The target was an HNH domain-containing protein from Fictibacillus, and the sequence used may represent just one domain of it. The site was a largely helical surface bordered by loops, and the starting design was a helical minibinder of 63 residues. All structures and effects on binding described here came from computational prediction, with no laboratory measurement behind them.

Target sequence: MKNEKKCTKCEQLKSKKEFHKDKASKDGRMNICADCRAISRKENDFQFKQRYYHIRNKMKTLGCTDTLTFAEYSEVAKATTCTYCGRAREEGEIFHIEHVMSPSLGYPNSRANIVPSCEACNRSKYNQPVLTFYERSDTFTPELFQSFLEDFAARNGHSPDEMLGMLCTHQAGEKMIKERKQARKASRKVGA

Starting binder: MTEEEFIERLKKIFGEEQGERYGKQLVKYLKKEDVDFSDEEELEEVLDEIQSLMYYFYFKVRR

The predicted pose of the binder on its target:
Amino acid sequence: MKNEKKCTKCEQLKSKKEFHKDKASKDGRMNICADCRAISRKENDFQFKQRYYHIRNKMKTLGCTDTLTFAEYSEVAKATTCTYCGRAREEGEIFHIEHVMSPSLGYPNSRANIVPSCEACNRSKYNQPVLTFYERSDTFTPELFQSFLEDFAARNGHSPDEMLGMLCTHQAGEKMIKERKQARKASRKVGA
Amino acid sequence: MTEEEFIERLKKIFGEEQGERYGKQLVKYLKKEDVDFSDEEELEEVLDEIQSLMYYFYFKVRR
Repeated sequence: MKNEKKCTKCEQLKSKKEFHKDKASKDGRMNICADCRAISRKENDFQFKQRYYHIRNKMKTLGCTDTLTFAEYSEVAKATTCTYCGRAREEGEIFHIEHVMSPSLGYPNSRANIVPSCEACNRSKYNQPVLTFYERSDTFTPELFQSFLEDFAARNGHSPDEMLGMLCTHQAGEKMIKERKQARKASRKVGA
Repeated sequence: MTEEEFIERLKKIFGEEQGERYGKQLVKYLKKEDVDFSDEEELEEVLDEIQSLMYYFYFKVRR
């Protein structure tokens, strides 16, 4: 009927009044009813907050300093651009928070130690130190790296040159620790 | 070498204040991983890596 529309989510036939207005739609109404939209939004908000709590639980297991609030997490997760490729965040997209200096080495879970990263860059970088990622990435350009360094340095109360020294020291330490762990694994296999 | 000698080496790279700060932080993590500071070969490799990274990124990024 002209006054009714079938919700594509729950498949119930409902009055068009039960669908929010949508200028892009042929009939000016969304394809899911207001009830289904409210449920979907509530689930999305729940999942978003769960990502923050999962991060905090991991940080407690590592024993690192944890000062990151949900408001700060949200600011980074919904930042306008990806640190590593510069692309704009899309509507509804949630960026990863990237710890620049590893919490496993005792660096904090704090607003000062995280930057926004899109899914593609997060997967490409994985657990690589930022300097290693800069050397091999096609999209983390010299201009983007300079912007990252200036912003990260300022947030941590350092000049860019000082911050570069901290990043170099962090990377060298991570490399040594990683190599020691690999040597211990190899020794156990041989000595068995 | 000693922890103090390792920190002094970092002070030569970064200057007094920064070398002490970065050095103390790195020493803390190396000790957590049971690094023996008398094993100078590993420590020299770390110091060489830091200097190489600083040289590379200073000329490639900052200059």

The first variant was M54I+Y56F, in the binder's third helix, where M54 lay against target G165 and C168 and Y56 against E135. Binding was expected to stay level with the starting design. I54 retained only C168, while F56 still met E135, suggesting some tolerance for similar side chains. Neither mutation was kept.

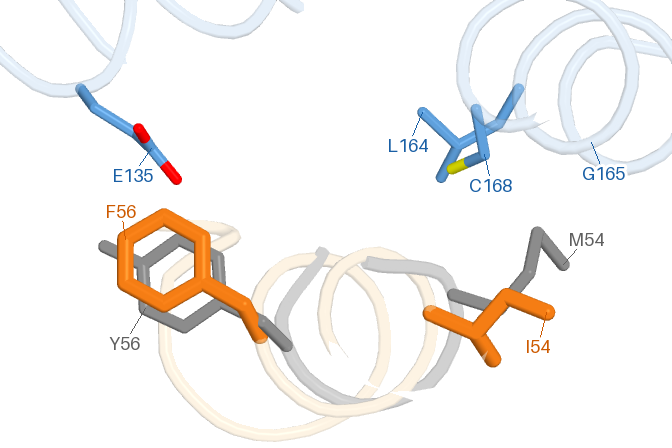
M54I+Y56F beside target E135, L164, G165 and C168, with old side chains in gray, new ones in orange and target residues in blue. In every panel, a dashed line is a polar contact in that particular model; the text goes by what most predictions agree on, which may be fewer bonds.

F14S replaced a first-helix ring that rested on target G165. The prediction was for no real difference in affinity, and F14 stayed. Serine only grazed G165 and T169, so the ring was probably dispensable, although new contacts elsewhere may have compensated.

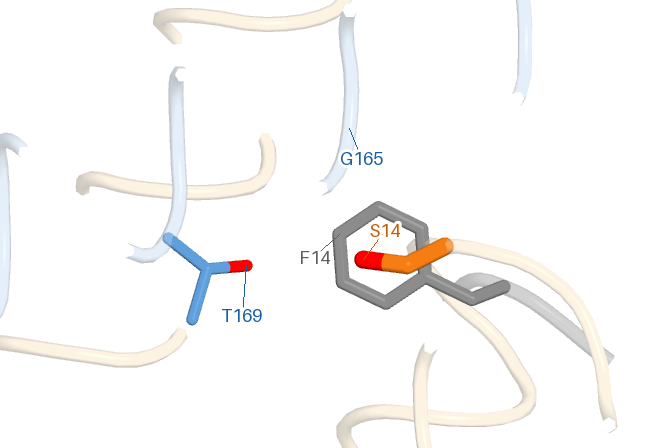
F14S with target G165 and T169.

D34W+E42R changed two acidic binder residues. The backbone of loop residue D34 hydrogen-bonded to target R180, while third-helix E42 formed a salt bridge with R180 and touched M176. The modelled interface was plausibly less stable, and the pair was dropped. The variant could not be placed reliably, leaving its contacts unknown. An arginine facing R180 might be repelled, but the bulky tryptophan could also have been responsible.

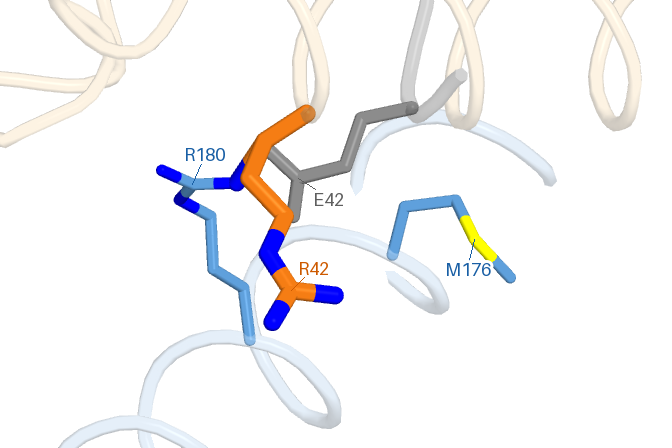
E42R with target M176 and R180.

V46L lengthened a third-helix side chain that touched target M176. It was predicted to enhance binding and became the working design. Leucine reached A172 as well as M176, probably filling the space over the small alanine more fully. Elsewhere, binder R21 gained a hydrogen bond to target H158.

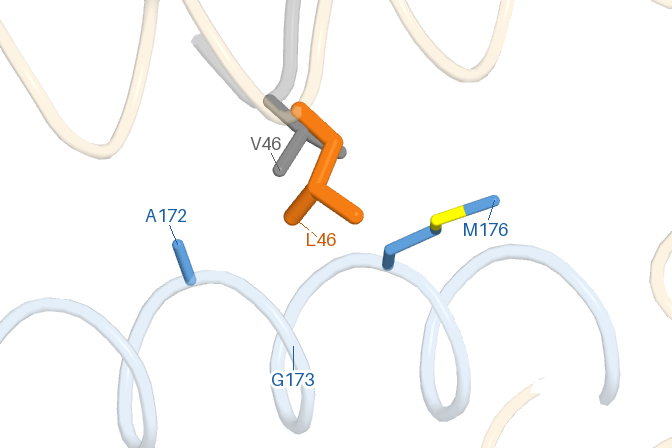
V46L with target A172, G173 and M176.

E33N came at the end of the second helix, where the glutamate lay against target I177 and paired with K181. The model suggested a tighter binder than the working design, and the mutation was carried forward. Asparagine kept the I177 contact but gave up the salt bridge, so the contacts did not explain the gain.

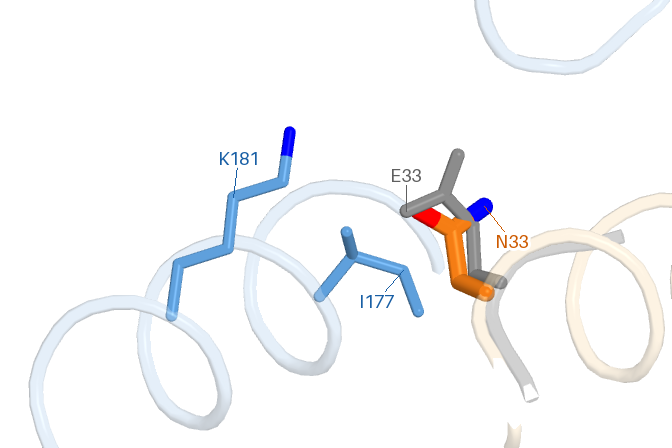
E33N with target I177 and K181.

Y22L+Y29I replaced two second-helix tyrosines. Y22 touched target M166 and hydrogen-bonded to the E162 backbone, and Y29 touched L105. Binding was expected to increase greatly, and both mutations entered the working design. L22 kept M166, while I29 lay along L105, G106 and Y107. Binder Q18 now bonded to the E162 backbone, K32 met G106, and N33 bonded to the L105 backbone. Smaller aliphatic side chains may have let the helix settle against this target loop, though neither mutation was tested alone.

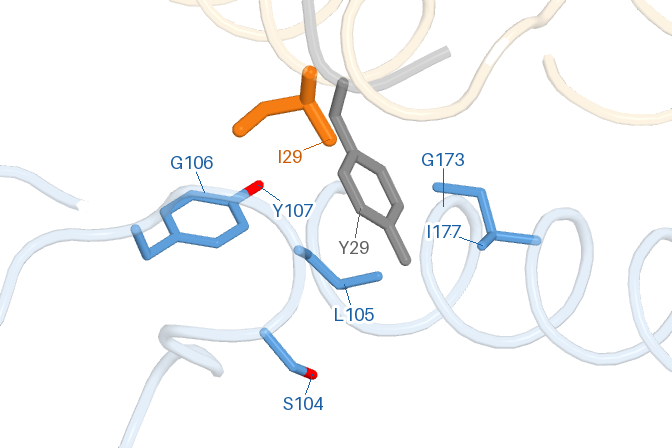
Y29I with target S104, L105, G106, Y107, G173 and I177.

D34E extended the loop residue whose backbone bonded to target R180. Predicted affinity was probably no different, so D34 remained. Glutamate preserved that bond and added a salt bridge to R184, while binder Q25 lost touch with Y107. An ion pair at the rim may be worth little when water competes for both charges.

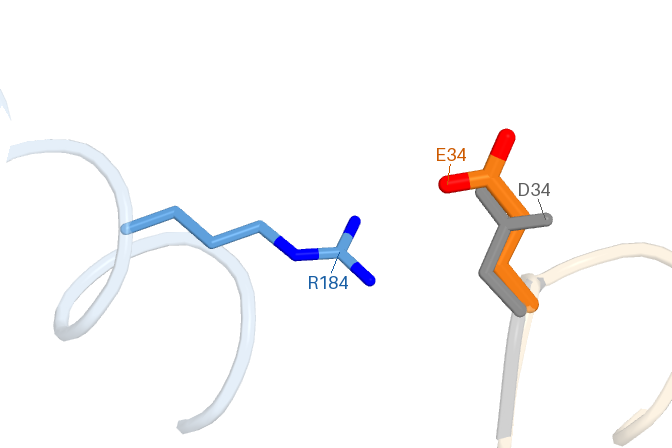
D34E with target R184.

E49L altered a third-helix glutamate that touched target A172 and formed a salt bridge with K175. The computed interface was about as stable as before, and E49 was retained. Leucine kept A172 without the charge pair, and binder I50 also reached A172. Either the salt bridge contributed little or nonpolar contact made up for it.

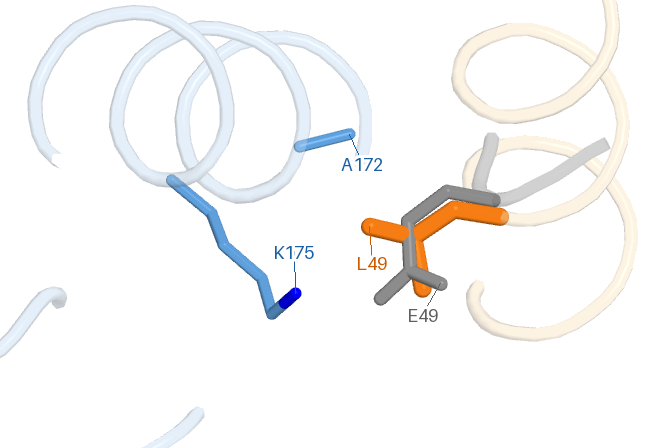
E49L with target A172 and K175.

V35A trimmed a binder loop residue lying against target M176 and R180. It had essentially no predicted effect on binding and was set aside. Alanine scarcely reached either residue, which suggested that the valine's contacts were of minor importance.

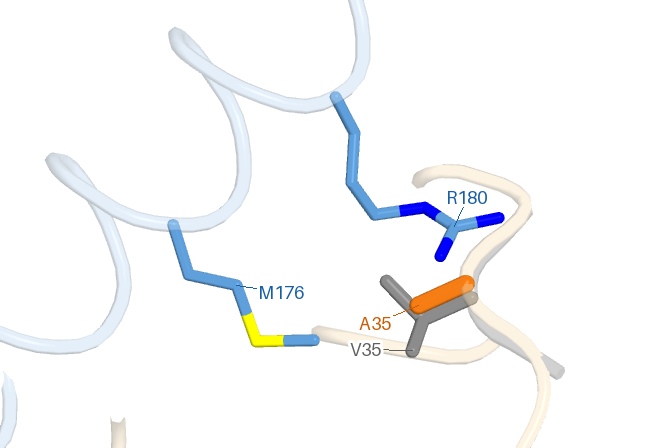
V35A with target M176 and R180.

N33T+L53M involved both binding helices. N33 bonded to the target's L105 backbone and touched I177, while L53 sat against C168, Q171 and A172. The model pointed to a much weaker binder, and the pair was discarded. M53 kept the same neighbours, but T33 held only I177, and binder K32 lost its bond to the L62 backbone and its contact with G106. A loosened grip on the target loops was a plausible cause, though a poorer fit of methionine could not be excluded.

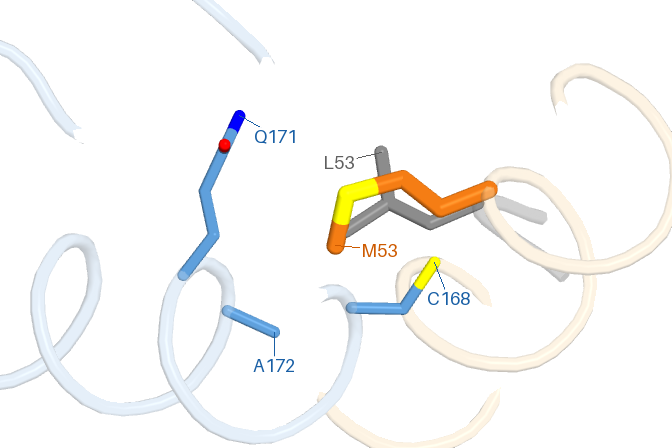
L53M with target C168, Q171 and A172.

L26M changed a second-helix residue resting on target T169. Binding was expected to increase, and the mutation joined the working design. Methionine also rested on T169, with no new partner to account for the result. Its flexible, unbranched chain may simply have fitted better.

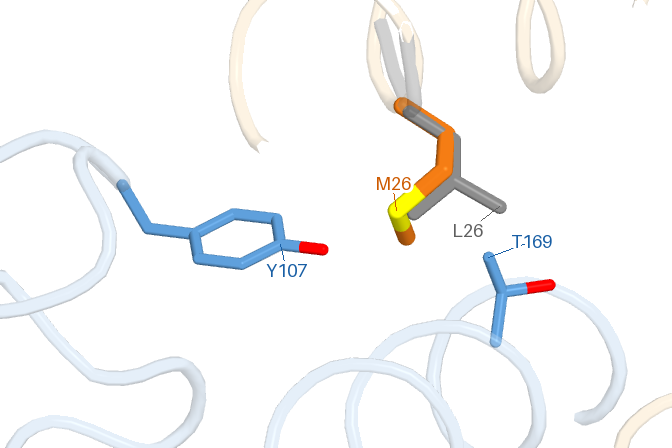
L26M with target Y107 and T169.

L46F put a ring where the binder's leucine covered target A172 and M176. The prediction showed no real change in affinity, so L46 stayed. Phenylalanine added G173, but binder I29, L53 and F57 lost contact with G106, A172 and E135, respectively. Bulk beyond leucine apparently traded some contacts for others.

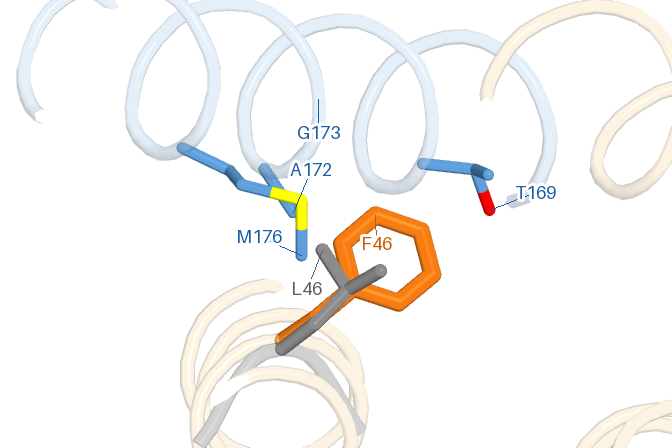
L46F with target T169, A172, G173 and M176.

Y58F removed the hydroxyl from a third-helix residue that only brushed target L164. The modelled interface was plausibly as stable as before, and the mutation was not adopted. F58 lay against both D161 and L164, but this extra contact seemed to add little.

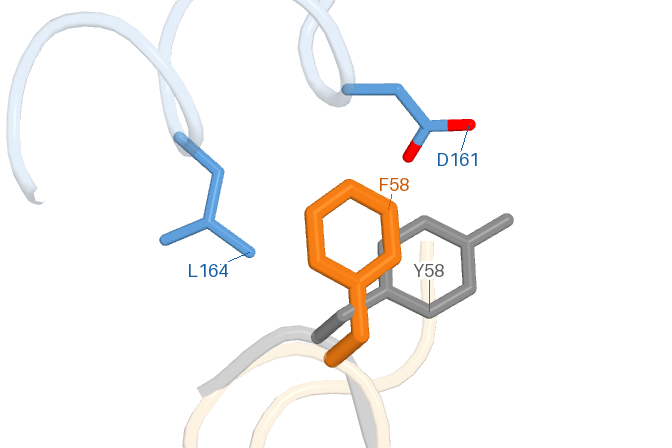
Y58F with target D161 and L164.

I50T introduced a hydroxyl where the third-helix isoleucine met target T169. It was predicted to reduce binding, and I50 was kept. Threonine still touched T169, but binder L53 lost A172 and K32 lost its bond to the L62 backbone, amid other shifts. A smaller, more polar side chain probably suited this central, largely nonpolar patch less well.

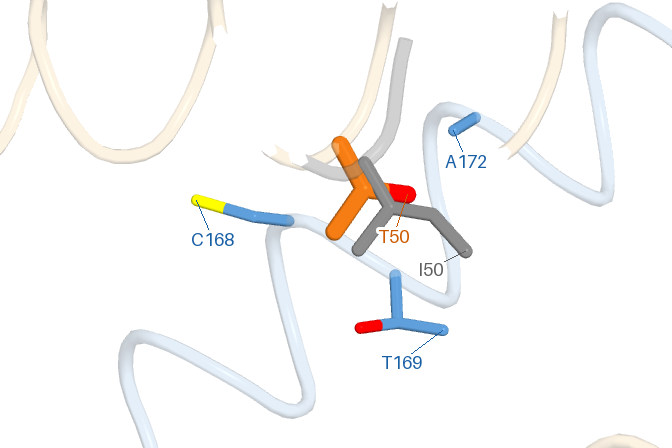
I50T with target C168, T169 and A172.

F14Y+R21H changed the ring on target G165 together with a second-helix arginine that touched H158 and paired with E162. The variant was modelled as a weaker binder and was not carried forward. Y14 gained hydrogen bonds to T169 and the G165 backbone, whereas H21 made no lasting contact, and binder N33 lost its bond to L105. Losing the arginine's reach and charge may have outweighed the new bonds, but the two mutations were never separated.

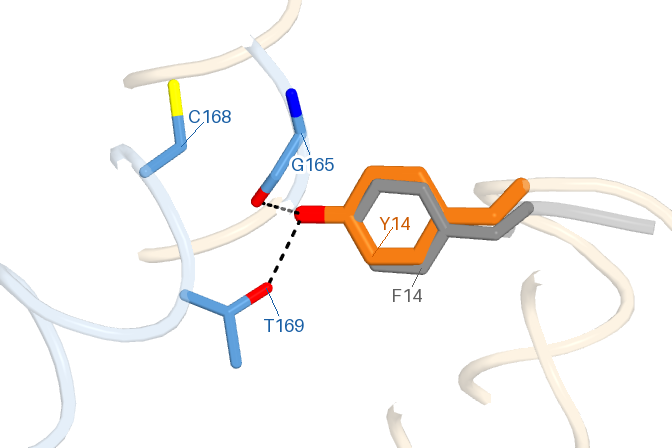
F14Y with target G165, C168 and T169.

V61L enlarged a residue near the end of the third helix that touched target F145. Binding was expected to stay level, and V61 remained. Leucine reached Y134 and L164 as well as F145, so valine apparently already supplied what was useful there.

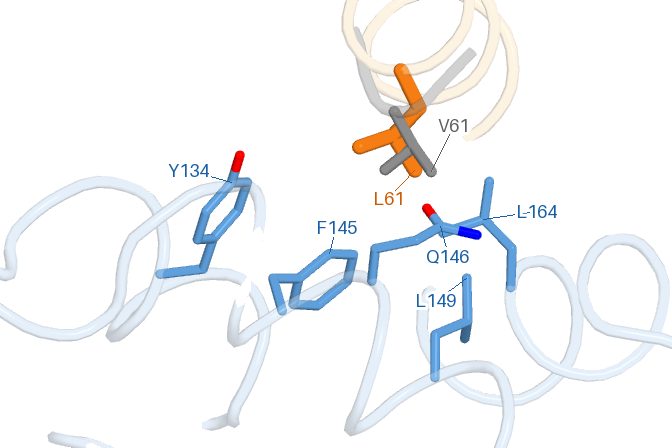
V61L with target Y134, F145, Q146, L149 and L164.

The best design overall carried Y22L+L26M+Y29I+E33N+V46L. It had a confidently modelled interface and was predicted to bind far better than the start.

Final binder: MTEEEFIERLKKIFGEEQGERLGKQMVKILKKNDVDFSDEEELEELLDEIQSLMYYFYFKVRR

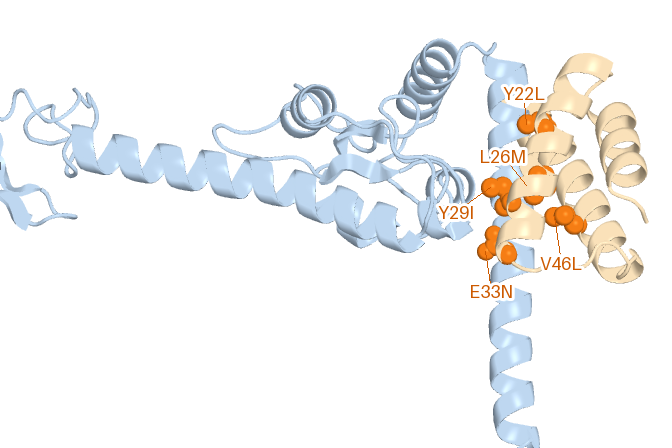
The final complex, with the target in pale blue, the binder in pale orange and side chains that differ from the start as orange spheres.

The predictions favored nonpolar side chains along the target helix running from G165 to M176. On the binder, that meant methionine at 26 and isoleucine at 50 against T169, and leucine at 46 over A172 and M176, where valine did less well and phenylalanine no better. L53, M54 and F57 continued this surface toward target C168, L164 and L131. Leucine at 22 on M166 and isoleucine at 29 on the L105–Y107 loop were favored as a pair over tyrosines. Asparagine was preferred at 33, where it came to bond with the L105 backbone, beside K32 bonding to the L62 backbone.

The predictions argued against threonine at 50 and against the pairs N33T+L53M, D34W+E42R and F14Y+R21H. The cautious course is therefore to keep binder N33 and L53, an acid at 42 facing target R180, and arginine at 21 facing E162. Extra contacts from binder positions 34, 58 and 61 brought no predicted benefit, and positions 14, 35 and 49 each tolerated losing some. The favored designs combined a close nonpolar fit at the centre with hydrogen bonds to the target's backbone at the edge.